Q: The target is a proteinase inhibitor I42 chagasin domain-containing protein, or possibly one domain of it: MSFYNDPEIPIKVILGQTFTISLESIPSTGYTWEANYDSTVIELLKPQRFVPNTSAVGGSGLELFDFQTKQHGKTQIKMKMQREWEETPKEVKIFEVHIE

The starting binder is an antibody Fv, with each chain numbered sequentially: VH: QVQLQQSDAELVKPGASVKISCKASGYTLTDYYMHWAKQKPEQGLEWIGYIVPEFNLTKYNEKFKGKATLTADKSSSTAYMQLNSLTSEDSAVYFCKRENGNHWGQGTTLTVSS VL: DIQMTQSPASLSVSVGETVTITCRASENIDNRLAWYQQKQGKSPQLLVYAASTLADGVPSRFSGSGSGTQYSLKINSLQSEDFGSYYCQHTRKDPRTFGGGTRLEIK

Here is the predicted structure of the unmutated complex.
Amino acid sequence: MSFYNDPEIPIKVILGQTFTISLESIPSTGYTWEANYDSTVIELLKPQRFVPNTSAVGGSGLELFDFQTKQHGKTQIKMKMQREWEETPKEVKIFEVHIE
Amino acid sequence: QVQLQQSDAELVKPGASVKISCKASGYTLTDYYMHWAKQKPEQGLEWIGYIVPEFNLTKYNEKFKGKATLTADKSSSTAYMQLNSLTSEDSAVYFCKRENGNHWGQGTTLTVSS
Amino acid sequence: DIQMTQSPASLSVSVGETVTITCRASENIDNRLAWYQQKQGKSPQLLVYAASTLADGVPSRFSGSGSGTQYSLKINSLQSEDFGSYYCQHTRKDPRTFGGGTRLEIK
């Protein structure tokens, strides 16, 4: 399983392969990541997971998004950091996915 | 094929403003950040900031806040950088660069002279 | 802000020599480092991303290495087309600062 956290790095995978997007988060601030993707091309395998940073007080950690590929080609996963009640994201990370 | 075409070189007087364009083709403008960088002769590259065109979300290097304003127009597939209150320190080549990969504009030379 | 200290600032070498350019980050950048080549009058061109991955079409005589705060670009068997300027840039967080550059000149 490959972990990706840098949008400058294309996610290069083969059809049927799984991969994980890993992003820093402090959920106690109300900001969490949401994934937007083409569900005909890739699938989010389960709800995102949160792995606390055990050395940090205050609830920081990593949000993990596990995907599986469904079709050949190129697609994007747009990750938006926002509060539940807000329409405009605080941060956006756009991952390019190449499925061979 | 991804291409970033920047507007032509500008010769302007101090105190003026200029708006440099970066027209994107070969991809959808709203799918990627557009970065801007400044390069003075002999002084290397400085990162100015980026825009996320889908949301008009901008981030600036603190050095360029107030100097540069980044915008994008989805309908014309064009990103813009406006530079205000020009001085000779703003004379430089300015580049747009797409997030991900090797996609740079050709550069726009700005000369500010009295 | 993460400071990028690039060295050397300039270097005079002959075709066929091996060159190493270094960048030191002021804090860990988790291999989020790119190397660019710039010919005079042209835009920068990507050589290496993610510290060690060669960009498409880049000759294998180029290689990137390093981790944490210390990174290097190596050019084996220098060719005449390799003269120009080289820059590192981190993409760990904003601002995405460049190193000061290395001017590679023919001796």
């Amino acid at each position: 399983m490959s972990f990706y956290n840098d949008p400058e790095i294309p996610i290069k995978v083969i059809l049927g392969q799984t991969f994980t997007i890993s992003l820093e988060s402090i959920p106690s601030t109300g900001y969490t990541w949401e994934a937007n993707y083409d569900s005909t091309v890739i699938e989010l395998l389960k709800p995102q997971r949160f792995v606390p940073n055990t050395s940090a007080v205050g609830g920081s950690g990593l949000e993990l998004f596990d995907f599986q590929t469904k079709q050949h080609g190129k697609t994007q996963i747009k990750m938006k950091m926002q509060r539940e009640w807000e329409e405009t994201p605080k941060e956006v990370k756009i991952f390019e996915v190449h499925i061979e | 094929q991804v291409q970033l075409q920047q507007s032509d070189a500008e010769l302007v007087k101090p105190g003026a403003s200029v708006k440099i364009s970066c027209k994107a083709s070969g991809y959808t403008l709203t799918d990627y950040y557009m970065h801007w960088a400044k390069q003075k002769p002999e002084q290397g590259l400085e990162w100015i900031g980026y825009i996320v065109p889908e949301f008009n979300l901008t981030k600036y290097n603190e050095k360029f806040k107030g100097k540069a304003t980044l915008t994008a127009d989805k309908s014309s597939s064009t990103a813009y950088m406006q530079l205000n209150s020009l001085t000779s320190e703003d004379s430089a080549v300015y580049f747009c660069k797409r997030e991900n990969g090797n996609h740079w504009g050709q550069g726009t030379t700005l000369t500010v002279s009295s | 802000d993460i400071q990028m200290t690039q060295s050397p600032a300039s270097l005079s070498v002959s075709v066929g020599e091996t060159v190493t350019i270094t960048c030191r980050a002021s804090e860990n950048i988790d291999n989020r480092l790119a190397w660019y080549q710039q010919k005079q009058g042209k835009s920068p061109q990507l050589l290496v991303y993610a510290a060690s991955t060669l960009a498409d079409g880049v000759p294998s005589r180029f290689s990137g290495s390093g981790s944490g705060t210390q990174y290097s670009l190596k050019i084996n068997s220098l060719q005449s087309e390799d003269f120009g300027s080289y820059y590192c840039q981190h993409t760990r967080k904003d601002p995405r600062t460049f190193g000061g550059g290395t001017r590679l000149e023919i001796k």

How does it sit?

A: All structures here are computed models, and the binding outcomes are predictions drawn from them, not measurements. Heavy-chain CDR-H1 and CDR-H2 lie across the target's strands, around Lys78, Val92 and Glu96. CDR-H3 and the light chain meet the target's loop from Asn5 to Pro10, where Glu8 forms salt bridges with heavy-chain Lys97 and light-chain Arg96. Each round is compared with the parent, the best design so far.

Q: What does heavy-chain Leu57Arg, in CDR-H2, do?

A: It is predicted to impair binding severely. Leucine rests against the target's Glu91, so arginine might seem a natural partner, but the complex can no longer be modelled reliably. A long, charged side chain may fit poorly so near the target's Lys90 and Val92.

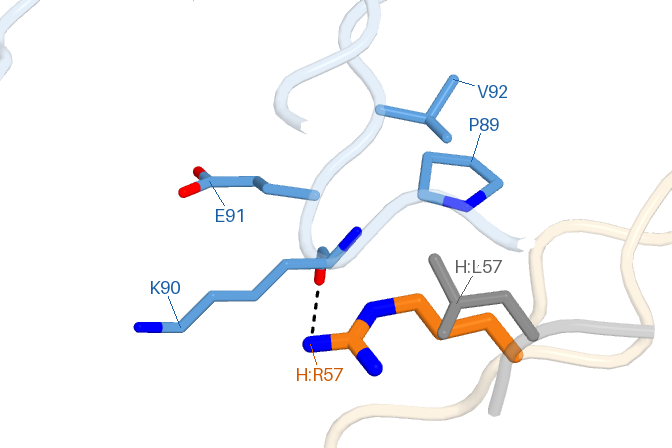
Heavy-chain Leu57Arg with target Pro89, Lys90, Glu91 and Val92, showing the old side chain in gray, the new in orange and the target's residues in blue. Only one of the repeated predictions is pictured each time, with dashes for its possible hydrogen bonds; the text follows the consensus of the predictions, so the two can differ.

Q: And light-chain Thr91Ser, in CDR-L3?

A: Predicted binding is about the same. Threonine only grazes the target's Asp6 and Glu8, and serine makes no lasting contact. Heavy-chain Asn100 loses a hydrogen bond and light-chain Arg96 its salt bridge, apparently at little cost. The parent stays.

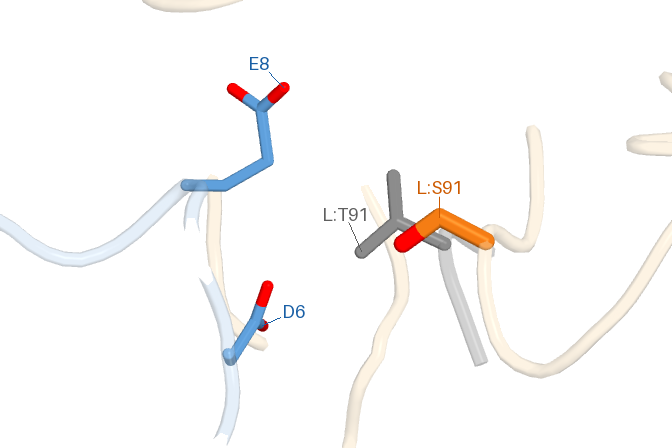
Light-chain Thr91Ser with target Asp6 and Glu8.

Q: What about heavy-chain Phe55Met, in CDR-H2?

A: The design is predicted to bind far worse. The phenylalanine ring lies against the target's Lys80, Pro89 and Val92, whereas methionine yields no dependable model of the complex. Both are hydrophobic, so the ring's flat, rigid shape probably matters.

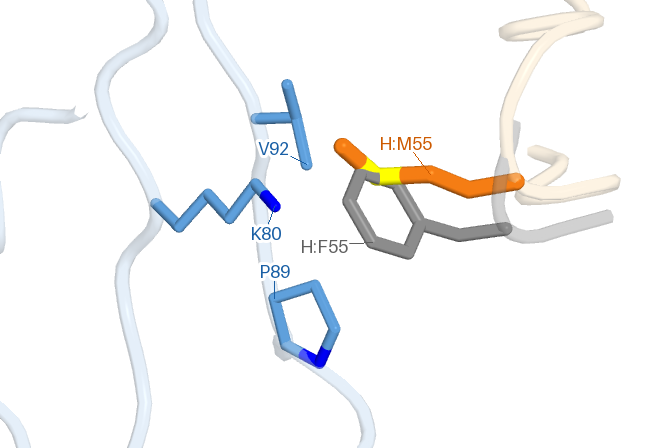
Heavy-chain Phe55Met with target Lys80, Pro89 and Val92.

Q: How does heavy-chain Thr30Ser fare with light-chain Arg32Leu?

A: The pair is predicted to impair binding. In CDR-L1, arginine hydrogen-bonds to the side chain and backbone of the target's Asn5, while leucine merely leans on Asp6, a polar spot for an oily group. In CDR-H1, position 30 trades a faint contact with target Lys78 for one with Ile94. Neither swap can be blamed alone.

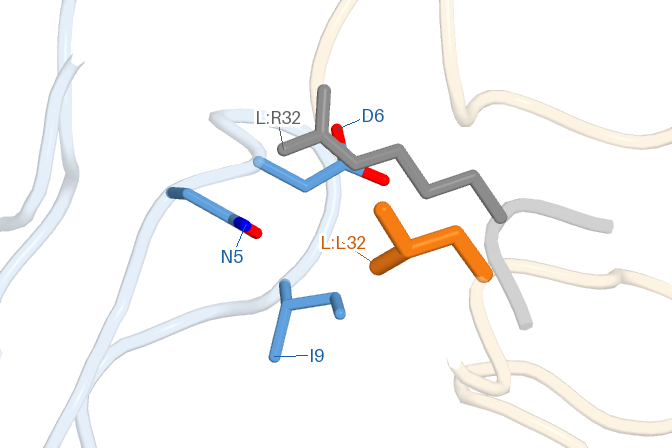
Light-chain Arg32Leu with target Asn5, Asp6 and Ile9.

Q: And heavy-chain Thr30Ala by itself?

A: It leaves predicted binding essentially unchanged, and the parent stays. The marginal contact with the target's Lys78 disappears, suggesting that this edge position contributes little.

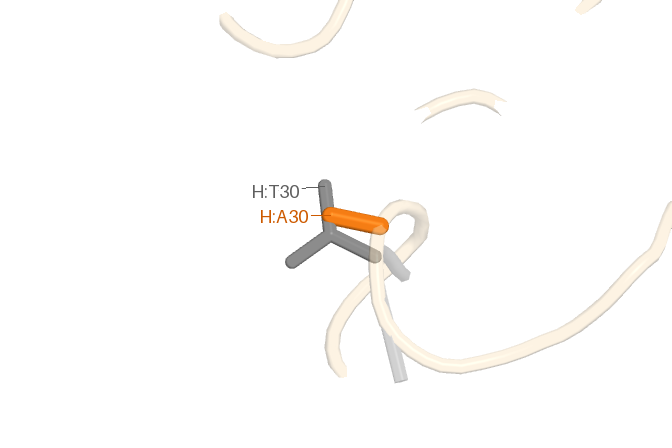
Heavy-chain Thr30Ala, with no target residue near enough to be drawn.

Q: What comes of heavy-chain Glu99Leu with light-chain Arg32Thr?

A: Predicted binding holds level, so neither is kept. Leucine removes a negative charge in CDR-H3 beside the target's Glu8 and lies against Pro7 and Glu8. Threonine gives up the bonds to target Asn5 and just brushes Asp6. A gain and a loss may cancel, or both may be small.

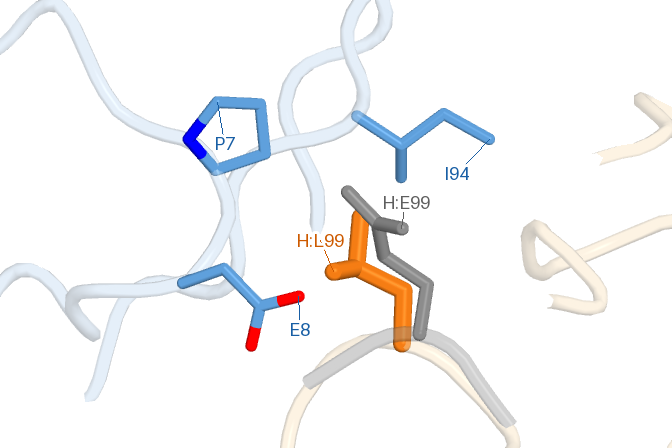
Heavy-chain Glu99Leu with target Pro7, Glu8 and Ile94.

Q: What about heavy-chain Asn100Leu with light-chain Arg32Ser?

A: Together they are predicted to improve binding greatly, and this design becomes the parent. In CDR-H3, leucine loses asparagine's hydrogen bond to the backbone of target Pro7 but keeps its own backbone bond to Glu8. It also nestles against Glu8, Pro10 and Glu96, spanning loop and strand.

Serine replaces arginine's bonds to target Asn5 with one to Asp6. Light-chain Thr91 and Tyr49 gain hydrogen bonds to the target's Asp6 and Lys12, respectively, while light-chain Arg96 loses its salt bridge. This round alone cannot divide the credit.

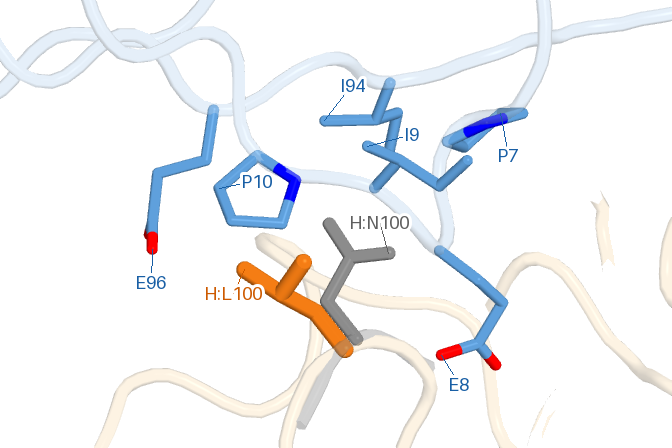
Heavy-chain Asn100Leu with target Pro7, Glu8, Pro10 and Glu96.

Q: What do light-chain Thr91Asn and Arg92Lys do in CDR-L3?

A: They are predicted to impair binding. Asparagine still touches the target's Glu8 but lacks threonine's hydrogen bond to Asp6. Lysine drops arginine's fleeting contacts with target Asn5 and Glu24. The missing bond is a plausible cause, though the swaps are not separated.

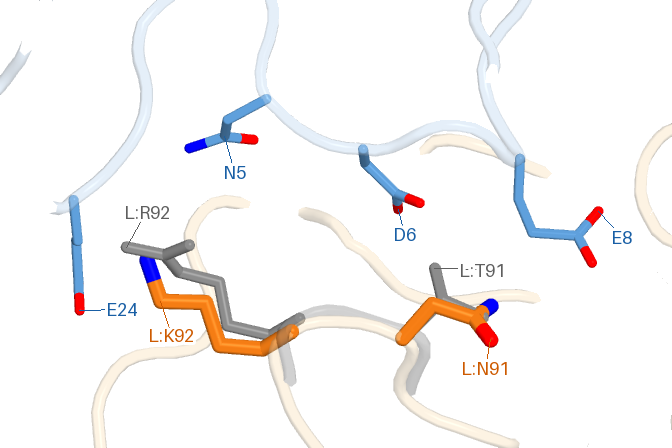
Light-chain Thr91Asn and Arg92Lys with target Asn5, Asp6, Glu8 and Glu24.

Q: What if heavy-chain Leu100Asn restores the original residue?

A: That design is predicted to bind worse. The bond to the backbone of target Pro7 returns, but the packing against Glu8, Pro10 and Glu96 goes. Since light-chain Ser32 remains, this isolates a benefit from leucine, probably its nonpolar contact.

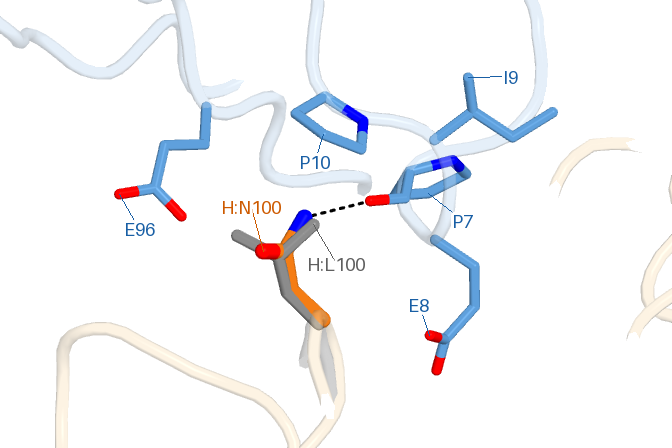
Heavy-chain Leu100Asn with target Pro7, Glu8, Pro10 and Glu96.

Q: How about heavy-chain Tyr32Ile with light-chain Tyr49Leu?

A: The combination is predicted to impair binding sharply. In CDR-H1, Tyr32 lies against the target's Glu96 and hydrogen-bonds to it, whereas isoleucine only skims Gln76 and Ile94. In the light-chain framework, leucine contacts target Glu8, Ile9 and Pro10 but cannot make tyrosine's bond to Lys12. Two rings and two hydroxyls go at once, so the cause is unresolved.

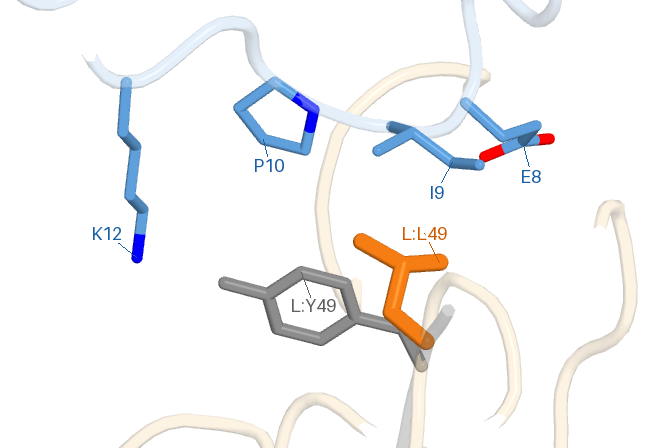
Light-chain Tyr49Leu with target Glu8, Ile9, Pro10 and Lys12.

Q: And heavy-chain Leu100Ser?

A: Serine is predicted to bind worse than leucine. It keeps the backbone bond to the target's Glu8 and adds a hydrogen bond to Glu96, but loses the packing. As with asparagine, a polar bond seems a poor exchange for filling this space.

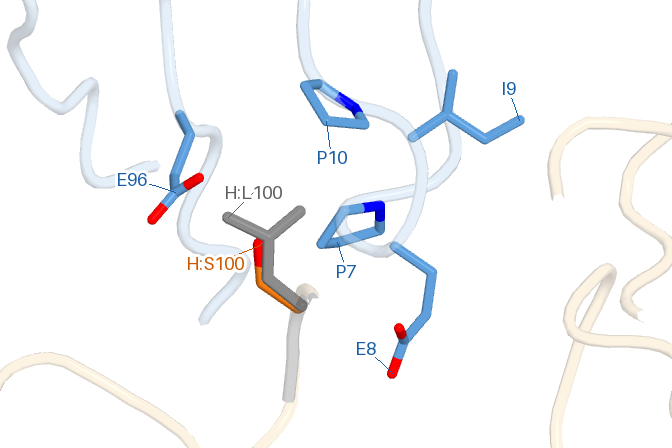
Heavy-chain Leu100Ser with target Glu8, Pro10 and Glu96.

Q: What does heavy-chain Lys59Arg, in CDR-H2, change?

A: Predicted binding hardly moves, so the parent stays. Lysine brushes the target's Lys90 and Glu91, and arginine brushes only Glu91. The charge is conserved, and neither engages firmly.

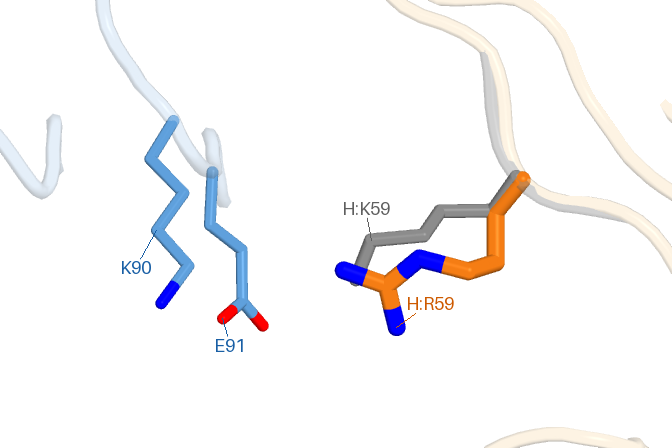
Heavy-chain Lys59Arg with target Lys90 and Glu91.

Q: What about heavy-chain Lys97Tyr with light-chain Arg92Thr?

A: This design is predicted to bind much worse. Tyrosine, at the base of CDR-H3, cannot make lysine's salt bridge to the target's Glu8. Neither new residue holds a target contact, and the antibody shifts position. Losing the bridge is the likelier cause, since Arg92 only grazes target Asn5 and Glu24, but that is an inference.

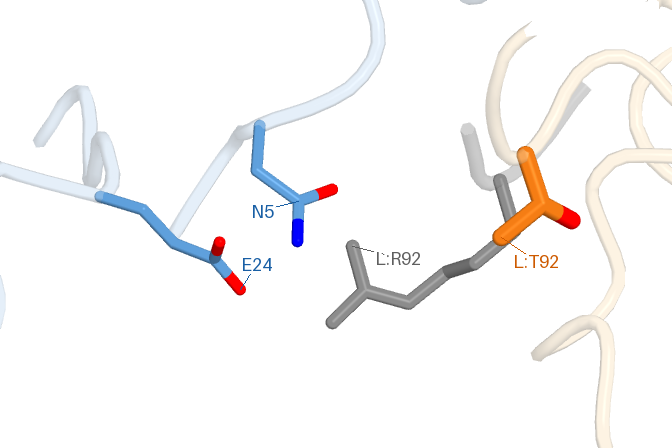
Light-chain Arg92Thr with target Asn5 and Glu24.

Q: And heavy-chain Tyr32Phe?

A: It is predicted to bind about as well as the parent, which stays. Without the hydroxyl, the bond to the target's Glu96 is gone, and the ring sits loosely near Gln76, Ile94 and Glu96. That bond looks dispensable, so the earlier double tyrosine loss more likely reflects this ring's removal, the light-chain swap, or both.

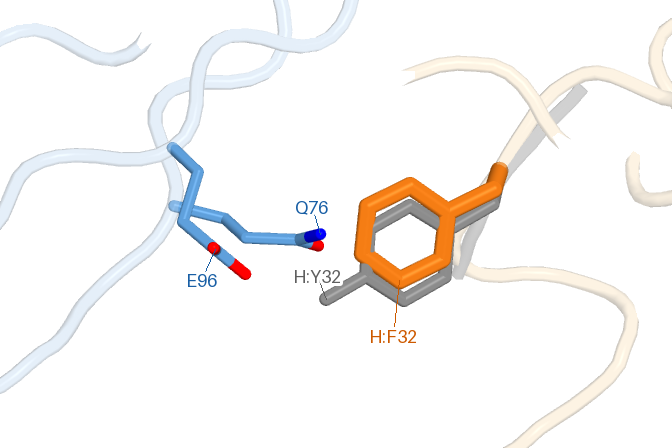
Heavy-chain Tyr32Phe with target Gln76 and Glu96.

Q: How does heavy-chain Glu99Val do with light-chain Tyr49Arg?

A: These swaps are predicted to impair binding. Valine still touches the target's Glu8, without the charge conflict. Arginine, however, loses tyrosine's contact with target Pro10 and puts a positive charge near Lys12 in place of a hydrogen bond. That repulsion may contribute, though valine could also be unfavorable.

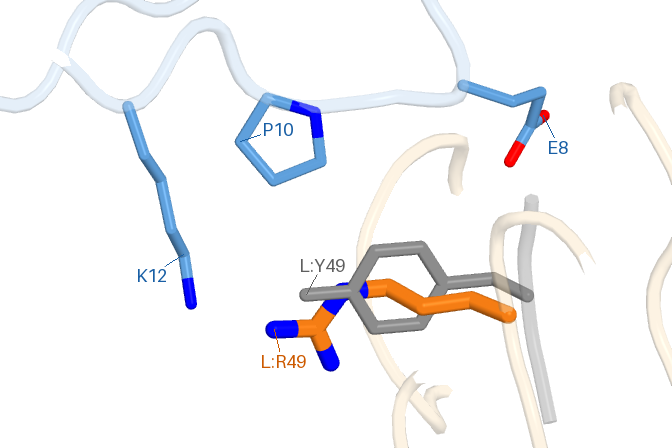
Light-chain Tyr49Arg with target Glu8, Pro10 and Lys12.

Q: What about heavy-chain Glu54Gln with heavy-chain Leu100Met?

A: The pair is predicted to bind worse. In CDR-H2, glutamine reduces a salt bridge with the target's Lys78 to a neutral hydrogen bond. Methionine keeps leucine's contacts with target Glu8, Pro10 and Glu96. The lost charge is the more visible change, but methionine's flexibility could also cost something.

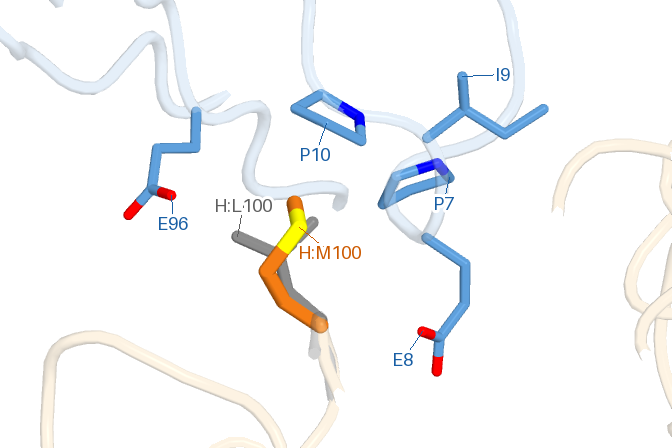
Heavy-chain Leu100Met with target Glu8, Pro10 and Glu96.

Q: And heavy-chain Glu99Tyr alone?

A: It is predicted to impair binding. Tyrosine removes the like-charge pairing with the target's Glu8, lies against Pro7, Glu8 and Ile94, and hydrogen-bonds to the Ile94 backbone. Light-chain Arg96 also regains its salt bridge, while heavy-chain Tyr33 loses its packing against target Val92. The contacts, mostly gains, do not explain the result.

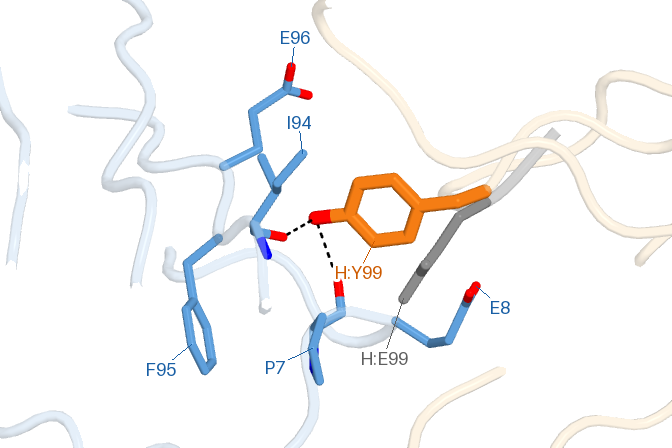
Heavy-chain Glu99Tyr with target Pro7, Glu8 and Ile94.

Q: What does heavy-chain Tyr33Ile, in CDR-H1, do?

A: It is predicted to improve binding greatly and becomes the parent. Tyrosine hydrogen-bonds to the backbone of the target's Val92 and Lys93 and presses against Val92 and Ile94, whereas isoleucine only lightly meets those two hydrophobic residues. The salt bridge from light-chain Arg96 to target Glu8 returns, but it also does with heavy-chain Glu99Tyr, so the contacts give no clear explanation. Perhaps the smaller side chain lets its neighbors settle better.

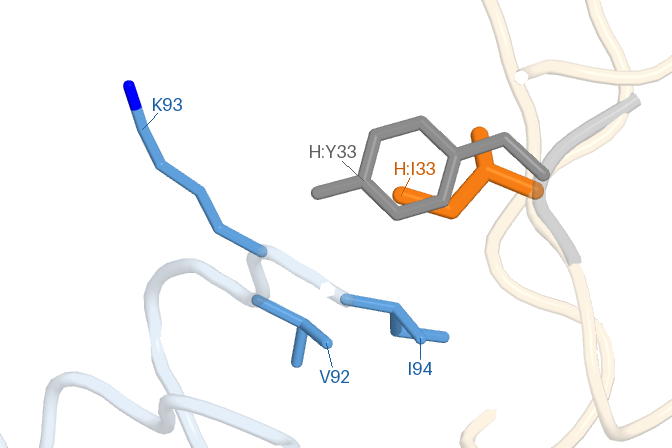
Heavy-chain Tyr33Ile with target Val92, Lys93 and Ile94.

Q: Which design is best overall?

A: The one carrying heavy-chain Tyr33Ile and Asn100Leu with light-chain Arg32Ser. It is predicted to bind far better than the start, with a confidently modelled interface.

Its sequence is: VH: QVQLQQSDAELVKPGASVKISCKASGYTLTDYIMHWAKQKPEQGLEWIGYIVPEFNLTKYNEKFKGKATLTADKSSSTAYMQLNSLTSEDSAVYFCKRELGNHWGQGTTLTVSS VL: DIQMTQSPASLSVSVGETVTITCRASENIDNSLAWYQQKQGKSPQLLVYAASTLADGVPSRFSGSGSGTQYSLKINSLQSEDFGSYYCQHTRKDPRTFGGGTRLEIK

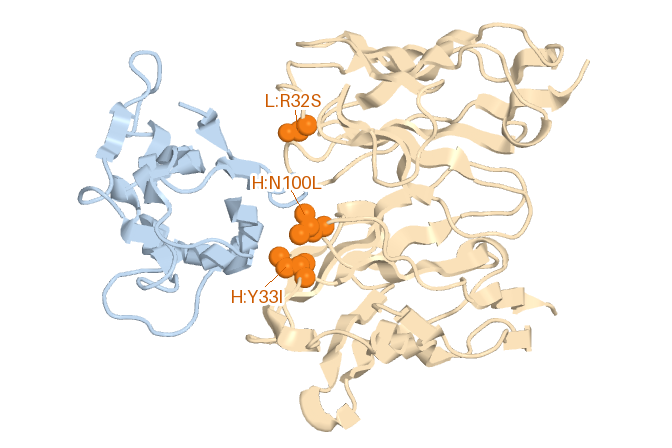
The whole final complex, with the target in pale blue, the binder in pale orange and the side chains that differ from the start as orange spheres.

Q: What does this target want from a binder?

A: The predictions favor a few well-fitted hydrophobic side chains on the heavy chain: Phe55 and Leu57 around the target's Pro89 to Val92, Leu100 between Pro10 and Glu96, and isoleucine over tyrosine at 33. Either tyrosine or phenylalanine serves at heavy-chain 32.

The favored design also pairs heavy-chain Lys97 and light-chain Arg96 with target Glu8, and heavy-chain Glu54 with Lys78. On the light chain, the small hydroxyl-bearing Ser32 and Thr91 meet target Asp6, and Tyr49 reaches Pro10 and Lys12. Support for these is less direct, coming mostly from paired swaps and modelled contacts.

On the heavy chain, the predictions argue against methionine at 55, arginine at 57, tyrosine at 99 and small polar residues at 100, while 30 and 59 tolerate the single swaps tried. Fit appears to matter more here than adding hydrogen bonds or removing every like-charge pair.